# Antibody variants against a Roadblock/LC7 domain-containing protein

Target sequence: MPESKKESLLRVLKELASIGDIEGSAIVTRDGLLIASDLSADIDAETLAAMSATMVGAAETAVSELKRGTVERVIAEGEQTKLITTGAGPNAVLVSMVNKSANLGLILVEMKRTAHMIEKEME

Starting Fv, with heavy (H:) and light (L:) chains each numbered sequentially: VH: QVQLVQSGAEVKKPGASVKVSCKAFGYTFTSYAIHWVRQAPGQGLEWVGWIMPKIGMTNYAQKFQGRVTMTRDTSISTAYMELSRLRSDDTAVYYCARNNPDIQQLDIWGQGTMVTVSS VL: DIQMTQSPSSVSASVGDRVTIACRASESVIFFLNWYQQRPGKAPQLLIYAASNLQSGVPSRFSGSGSGTDFTLTINSLQPEDFATYYCQQLLKLPATFGGGTKLEIK

All structures and effects on binding are model predictions, not laboratory measurements.

## 1. H:Ser31 to Asp and L:Ile30 to Met

In the starting design, the first baseline, H:Ser31 grazes the target's Asp44 and Glu46, and L:Ile30 rests against Asn91 and Met122 (target residues carry no prefix). Computed binding is essentially unchanged, so the baseline stays. L:Met30 keeps both partners, while H:Asp31 puts a negative charge near Asp44 with no evident net cost to the pair.

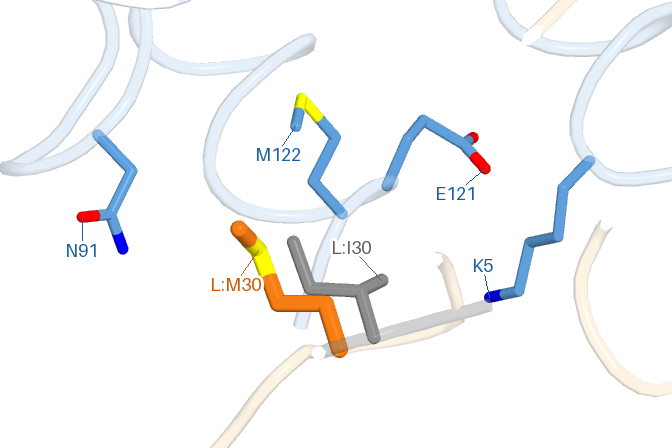
L:Ile30 to Met, with the old side chain gray, the new one orange, and target Lys5, Asn91, Glu121 and Met122 blue. Throughout, dashed lines are the polar contacts of just the one model drawn; only those that persist from model to model count as bonds in the text.

## 2. L:Leu94 to His

L:Leu94, in CDR-L3, lies against Asp31 and hydrogen-bonds to it through the backbone. The mutant underperforms in silico and is dropped. Histidine keeps the hydrogen bond but shifts its packing to Leu33, suggesting that the polar ring fits beside Asp31 less well than leucine does.

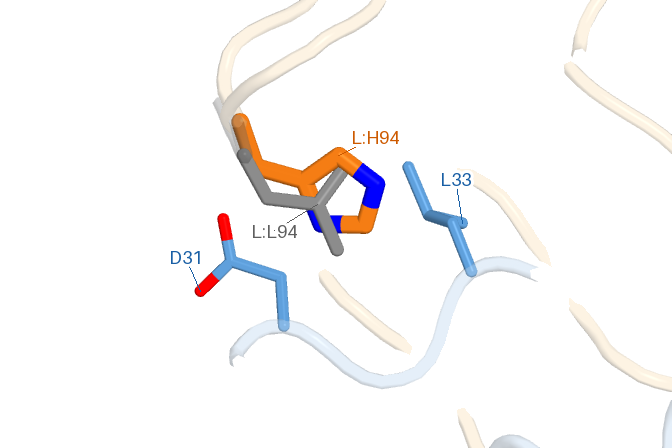
L:Leu94 to His, beside target Asp31 and Leu33.

## 3. H:Gln104 to Met

H:Gln104, in CDR-H3, contacts Leu33 and Leu34 and hydrogen-bonds to the Leu34 backbone. By the score, the mutant is level with the baseline, which stands. Methionine retains only the packing against Leu34; its nonpolar character may offset the missing bond.

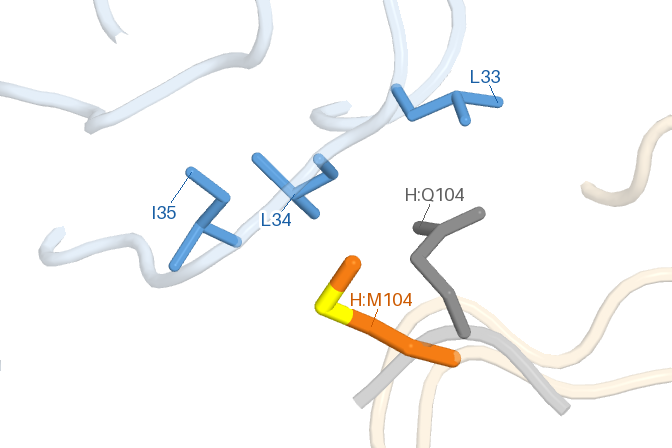
H:Gln104 to Met, with target Leu33, Leu34 and Ile35.

## 4. H:Trp50 to Leu and L:Leu91 to Val

H:Trp50 in CDR-H2 and L:Leu91 in CDR-L3 both press on Leu33. Computed binding goes up, and this mutant becomes the baseline. H:Leu50 has no stable target contact, L:Val91 only brushes Leu33, and H:Met52 loses its contact with Glu46. These losses do not explain the gain. Smaller side chains may relieve crowding around Leu33, but neither change can be credited alone.

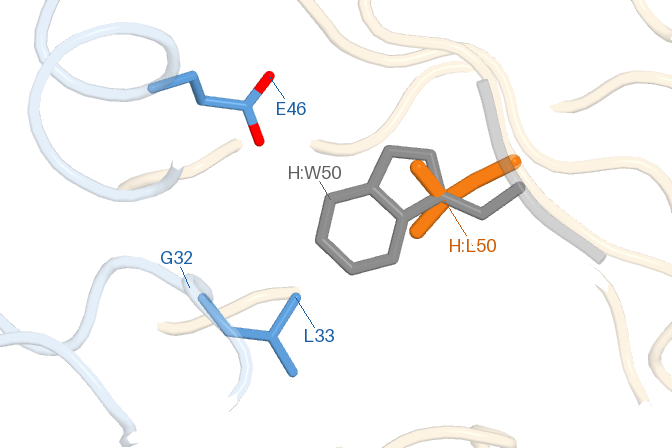
H:Trp50 to Leu, with target Gly32, Leu33 and Glu46.

## 5. L:Ile30 to Arg and L:Phe31 to Leu

In CDR-L1, L:Ile30 meets Asn91 and Met122, while L:Phe31 lies against the helical residue Lys5. The mutant is far inferior by the score and is discarded. Its position on the target is too uncertain for contacts to be assigned. A positive charge near Lys5 and nonpolar Met122 could be responsible, as could removal of the aromatic ring.

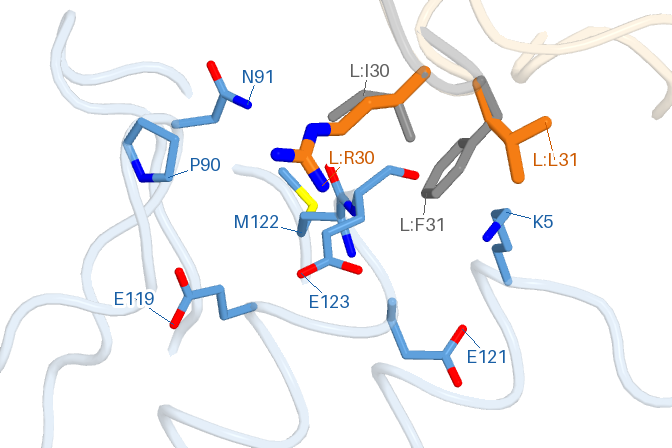
L:Ile30 to Arg and L:Phe31 to Leu, overlaid on the baseline pose near target Lys5, Asn91 and Met122.

## 6. L:Ile30 to Thr and L:Phe32 to Leu

Both original residues touch Met122, with L:Ile30 also reaching Asn91 and L:Phe32 the strand residue Ile35. This mutant outperforms the baseline in silico and replaces it. L:Thr30 now contacts Met122, and L:Leu32 contacts Ile35. A slimmer loop may settle more easily while still covering both hydrophobic residues, although the two contributions cannot be separated.

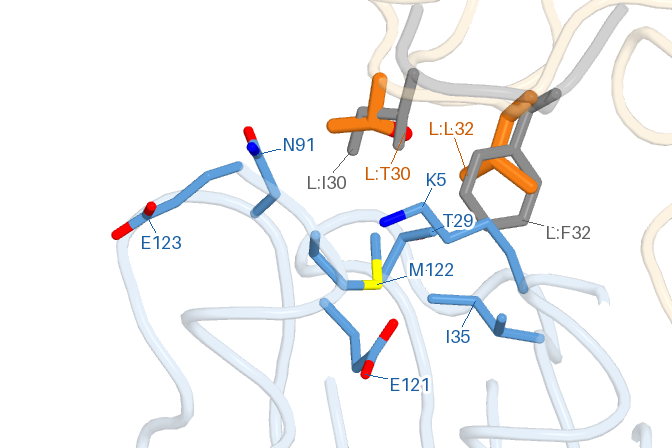
L:Ile30 to Thr and L:Phe32 to Leu, near target Ile35, Asn91 and Met122.

## 7. H:Asp102 to Gly and L:Thr30 to Leu

H:Asp102, in CDR-H3, forms a salt bridge with Lys6, and L:Thr30 rests on Met122. Computed binding holds steady, and neither change is kept. H:Gly102 only skims the target, and its neighbours H:Pro101 and H:Ile103 lose their packing against Leu34 and Ile35, respectively. L:Leu30 reaches both Asn91 and Met122. Either the salt bridge contributes little or the leucine compensates.

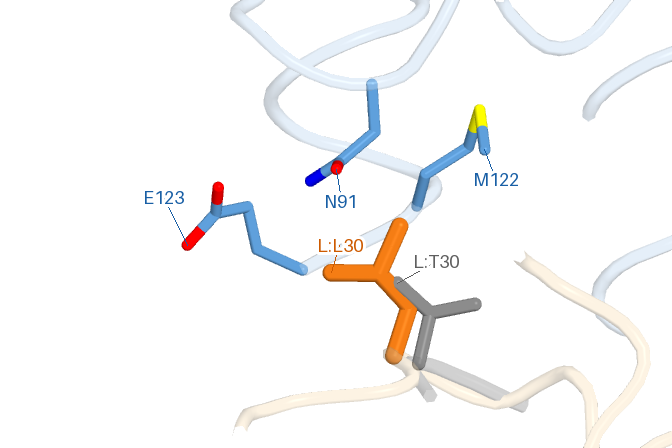
L:Thr30 to Leu, with target Asn91, Met122 and Glu123.

## 8. H:Gln104 to Leu

In this baseline, H:Gln104 touches Leu33 and hydrogen-bonds to the Leu34 backbone. The mutant roughly ties in silico and is not adopted. Leucine preserves the Leu33 contact, H:Pro101 loses Leu34, and H:Ile103 gains a backbone-to-backbone hydrogen bond with Leu34. That bond may stand in for the one glutamine supplies.

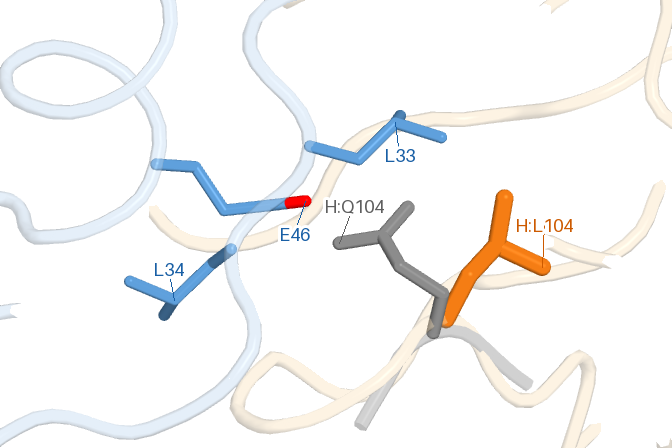
H:Gln104 to Leu, with target Leu33, Leu34 and Glu46.

## 9. H:Ala33 to Asn and L:Lys93 to Ser

The backbone of H:Ala33, in CDR-H1, hydrogen-bonds to Glu46, while L:Lys93 in CDR-L3 scarcely reaches Asp31. The mutant is comparable by the score, so the baseline remains. H:Asn33 packs against and hydrogen-bonds to Glu46, and L:Ser93 stays peripheral. New hydrogen bonds join H:Gln104 to Glu46 and the L:Leu92 backbone to Thr29, but some packing against Met51, Leu34 and Ile35 disappears. Polar gains and hydrophobic losses plausibly cancel.

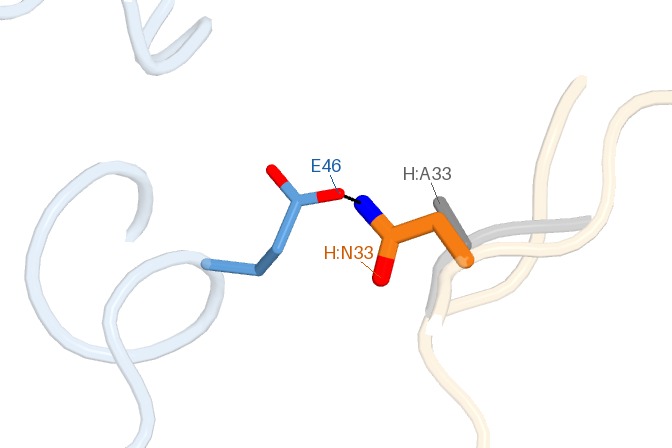
H:Ala33 to Asn, beside target Glu46.

## 10. H:Gln104 to Met and L:Phe31 to Tyr

H:Gln104 engages Leu33 and the Leu34 backbone, and L:Phe31 sits against Lys5, Leu9 and Met122. Computed binding goes down, and the pair is rejected. H:Met104 spans Leu33, Leu34 and Ile35, while L:Tyr31 loses Met122. H:Asp102 gains a backbone hydrogen bond to Lys6, but H:Ile103 gives up its packing and backbone bond with Ile35. Because methionine is neutral in mutant 3, the tyrosine hydroxyl in a largely nonpolar site is the likelier cause, though that comparison involves a different baseline.

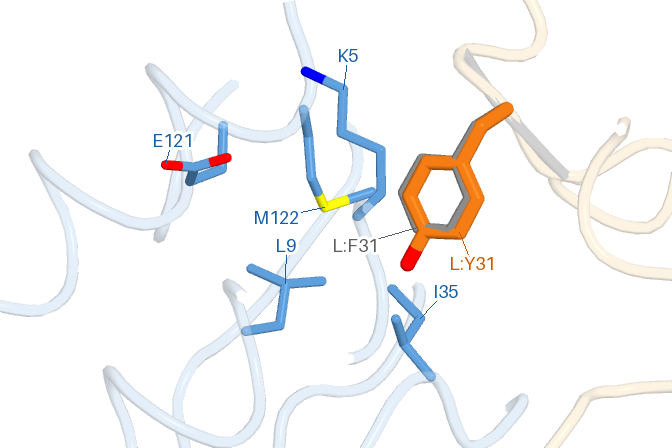
L:Phe31 to Tyr, near target Lys5, Leu9, Ile35 and Met122.

## 11. H:Gln105 to Gly

H:Gln105, in CDR-H3, makes no lasting contact with the target. The mutant is superior by the score and becomes the baseline. Glycine makes no lasting contact either. H:Asp102 trades its salt bridge with Lys6 for a backbone hydrogen bond, and H:Ile103 loses its Lys6 packing and its backbone bond to Ile35. The contacts do not account for the gain; glycine may allow a more favorable loop conformation.

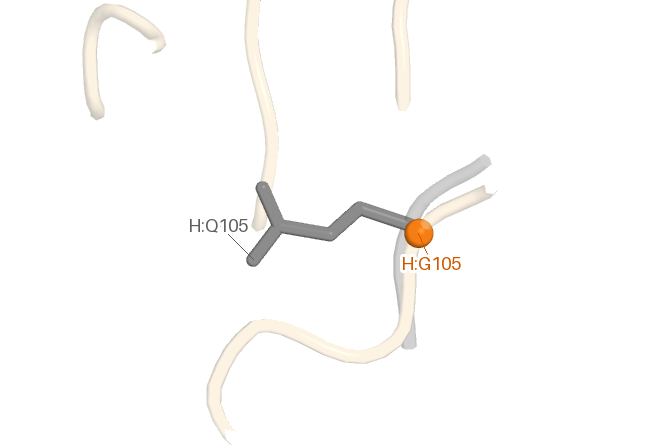
H:Gln105 to Gly, with no target residue near enough to show.

## 12. H:Tyr32 to Thr and L:Leu32 to Arg

H:Tyr32, in CDR-H1, lightly touches Glu46, and L:Leu32 covers Ile35. The mutant underperforms by a wide margin in silico and is set aside. H:Thr32 remains marginal, while L:Arg32 keeps Ile35 and hydrogen-bonds to the Leu34 backbone. H:Gln104 shifts its packing from Leu33 to Leu34 and bonds to Glu46; H:Lys54 no longer packs against Asp44, nor H:Pro101 against Leu34. Burying a charge in this hydrophobic patch probably costs more than hydrogen bonding repays, but losing the tyrosine may also matter.

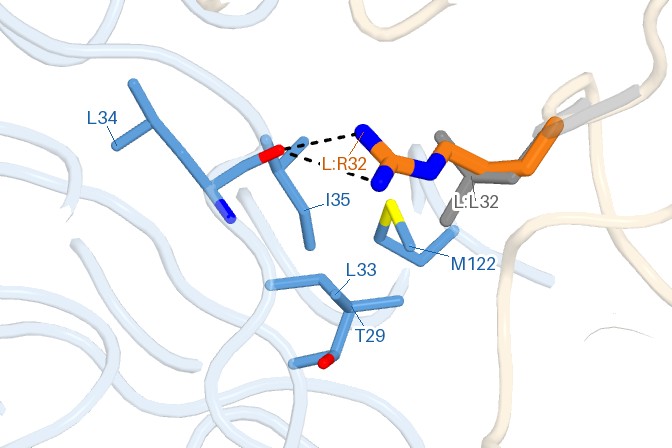
L:Leu32 to Arg, with target Thr29, Leu33, Leu34, Ile35 and Met122.

## 13. L:Val91 to Thr

L:Val91 makes only glancing contact with Thr29 and Leu33. Computed binding hardly moves, and valine is retained. Threonine has a similar shape and makes the same light contacts, which probably explains why its hydroxyl is tolerated.

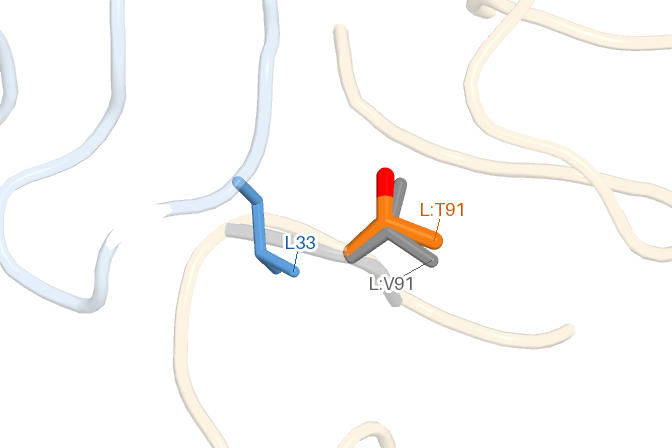
L:Val91 to Thr, beside target Leu33.

## 14. H:Ala33 to Val and L:Thr30 to Ile

H:Ala33 bonds to Glu46 through its backbone, and L:Thr30 touches both Asn91 and Met122 in this baseline. The mutant is inferior by the score and is not carried forward. H:Val33 keeps the bond and adds packing against Glu46, L:Ile30 has the same partners as threonine, and H:Pro101 loses Leu34. Extra nonpolar bulk at either position may disturb the fit, but the contacts give no clear cause.

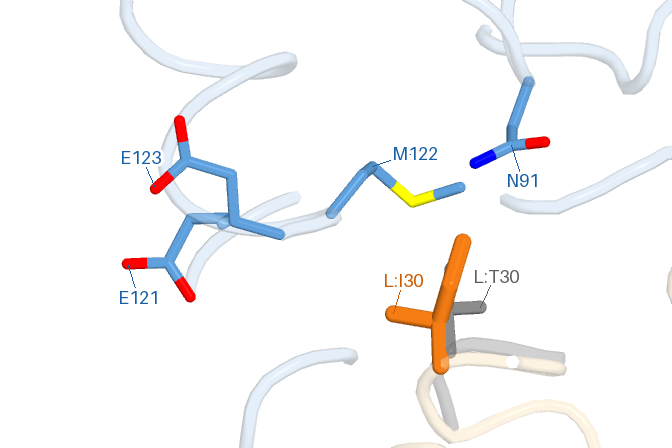
L:Thr30 to Ile, with target Asn91, Glu121, Met122 and Glu123.

## The final design and what the target favors

Mutant 11 is the best design overall, with computed binding far above that of the start. It combines H:Trp50 to Leu, H:Gln105 to Gly, L:Ile30 to Thr, L:Phe32 to Leu and L:Leu91 to Val.

Final sequence: VH: QVQLVQSGAEVKKPGASVKVSCKAFGYTFTSYAIHWVRQAPGQGLEWVGLIMPKIGMTNYAQKFQGRVTMTRDTSISTAYMELSRLRSDDTAVYYCARNNPDIQGLDIWGQGTMVTVSS VL: DIQMTQSPSSVSASVGDRVTIACRASESVTFLLNWYQQRPGKAPQLLIYAASNLQSGVPSRFSGSGSGTDFTLTINSLQPEDFATYYCQQVLKLPATFGGGTKLEIK

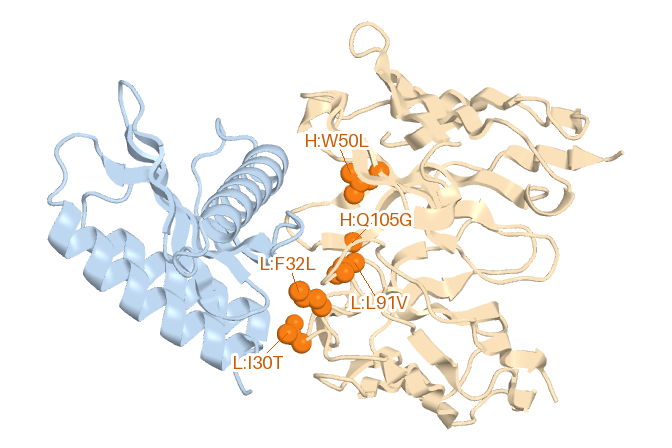
The final complex, with the target pale blue, the binder pale orange, and side chains that differ from the start as orange spheres.

The predictions favor hydrophobic coverage without excess bulk. On the light chain, that means L:Phe31 against Lys5, Lys6, Leu9 and Met122, L:Leu32 on Ile35, L:Leu94 beside Asp31 and Leu33, and a compact L:Thr30 at Asn91 and Met122, although leucine appears tolerable there.

On the heavy chain, H:Met52, H:Ile55 and H:Met57 supply nonpolar contacts to the helix bearing Thr47, Ala50 and Met51. H:Asn99 and the H:Ala33 backbone hydrogen-bond to Glu46, and H:Pro101 bridges Glu46 and Leu34. Apart from H:Ala33, these positions are not varied, so their roles rest on modelled contacts alone. H:Gln104 can give way to leucine or methionine.

The predictions also favor the smaller pair H:Leu50 and L:Val91 near Leu33, and a flexible H:Gly105. They disfavor L:His94 and, on the evidence of paired changes only, arginine in place of L:Thr30 or L:Leu32, replacement of L:Phe31, and H:Val33 combined with L:Ile30.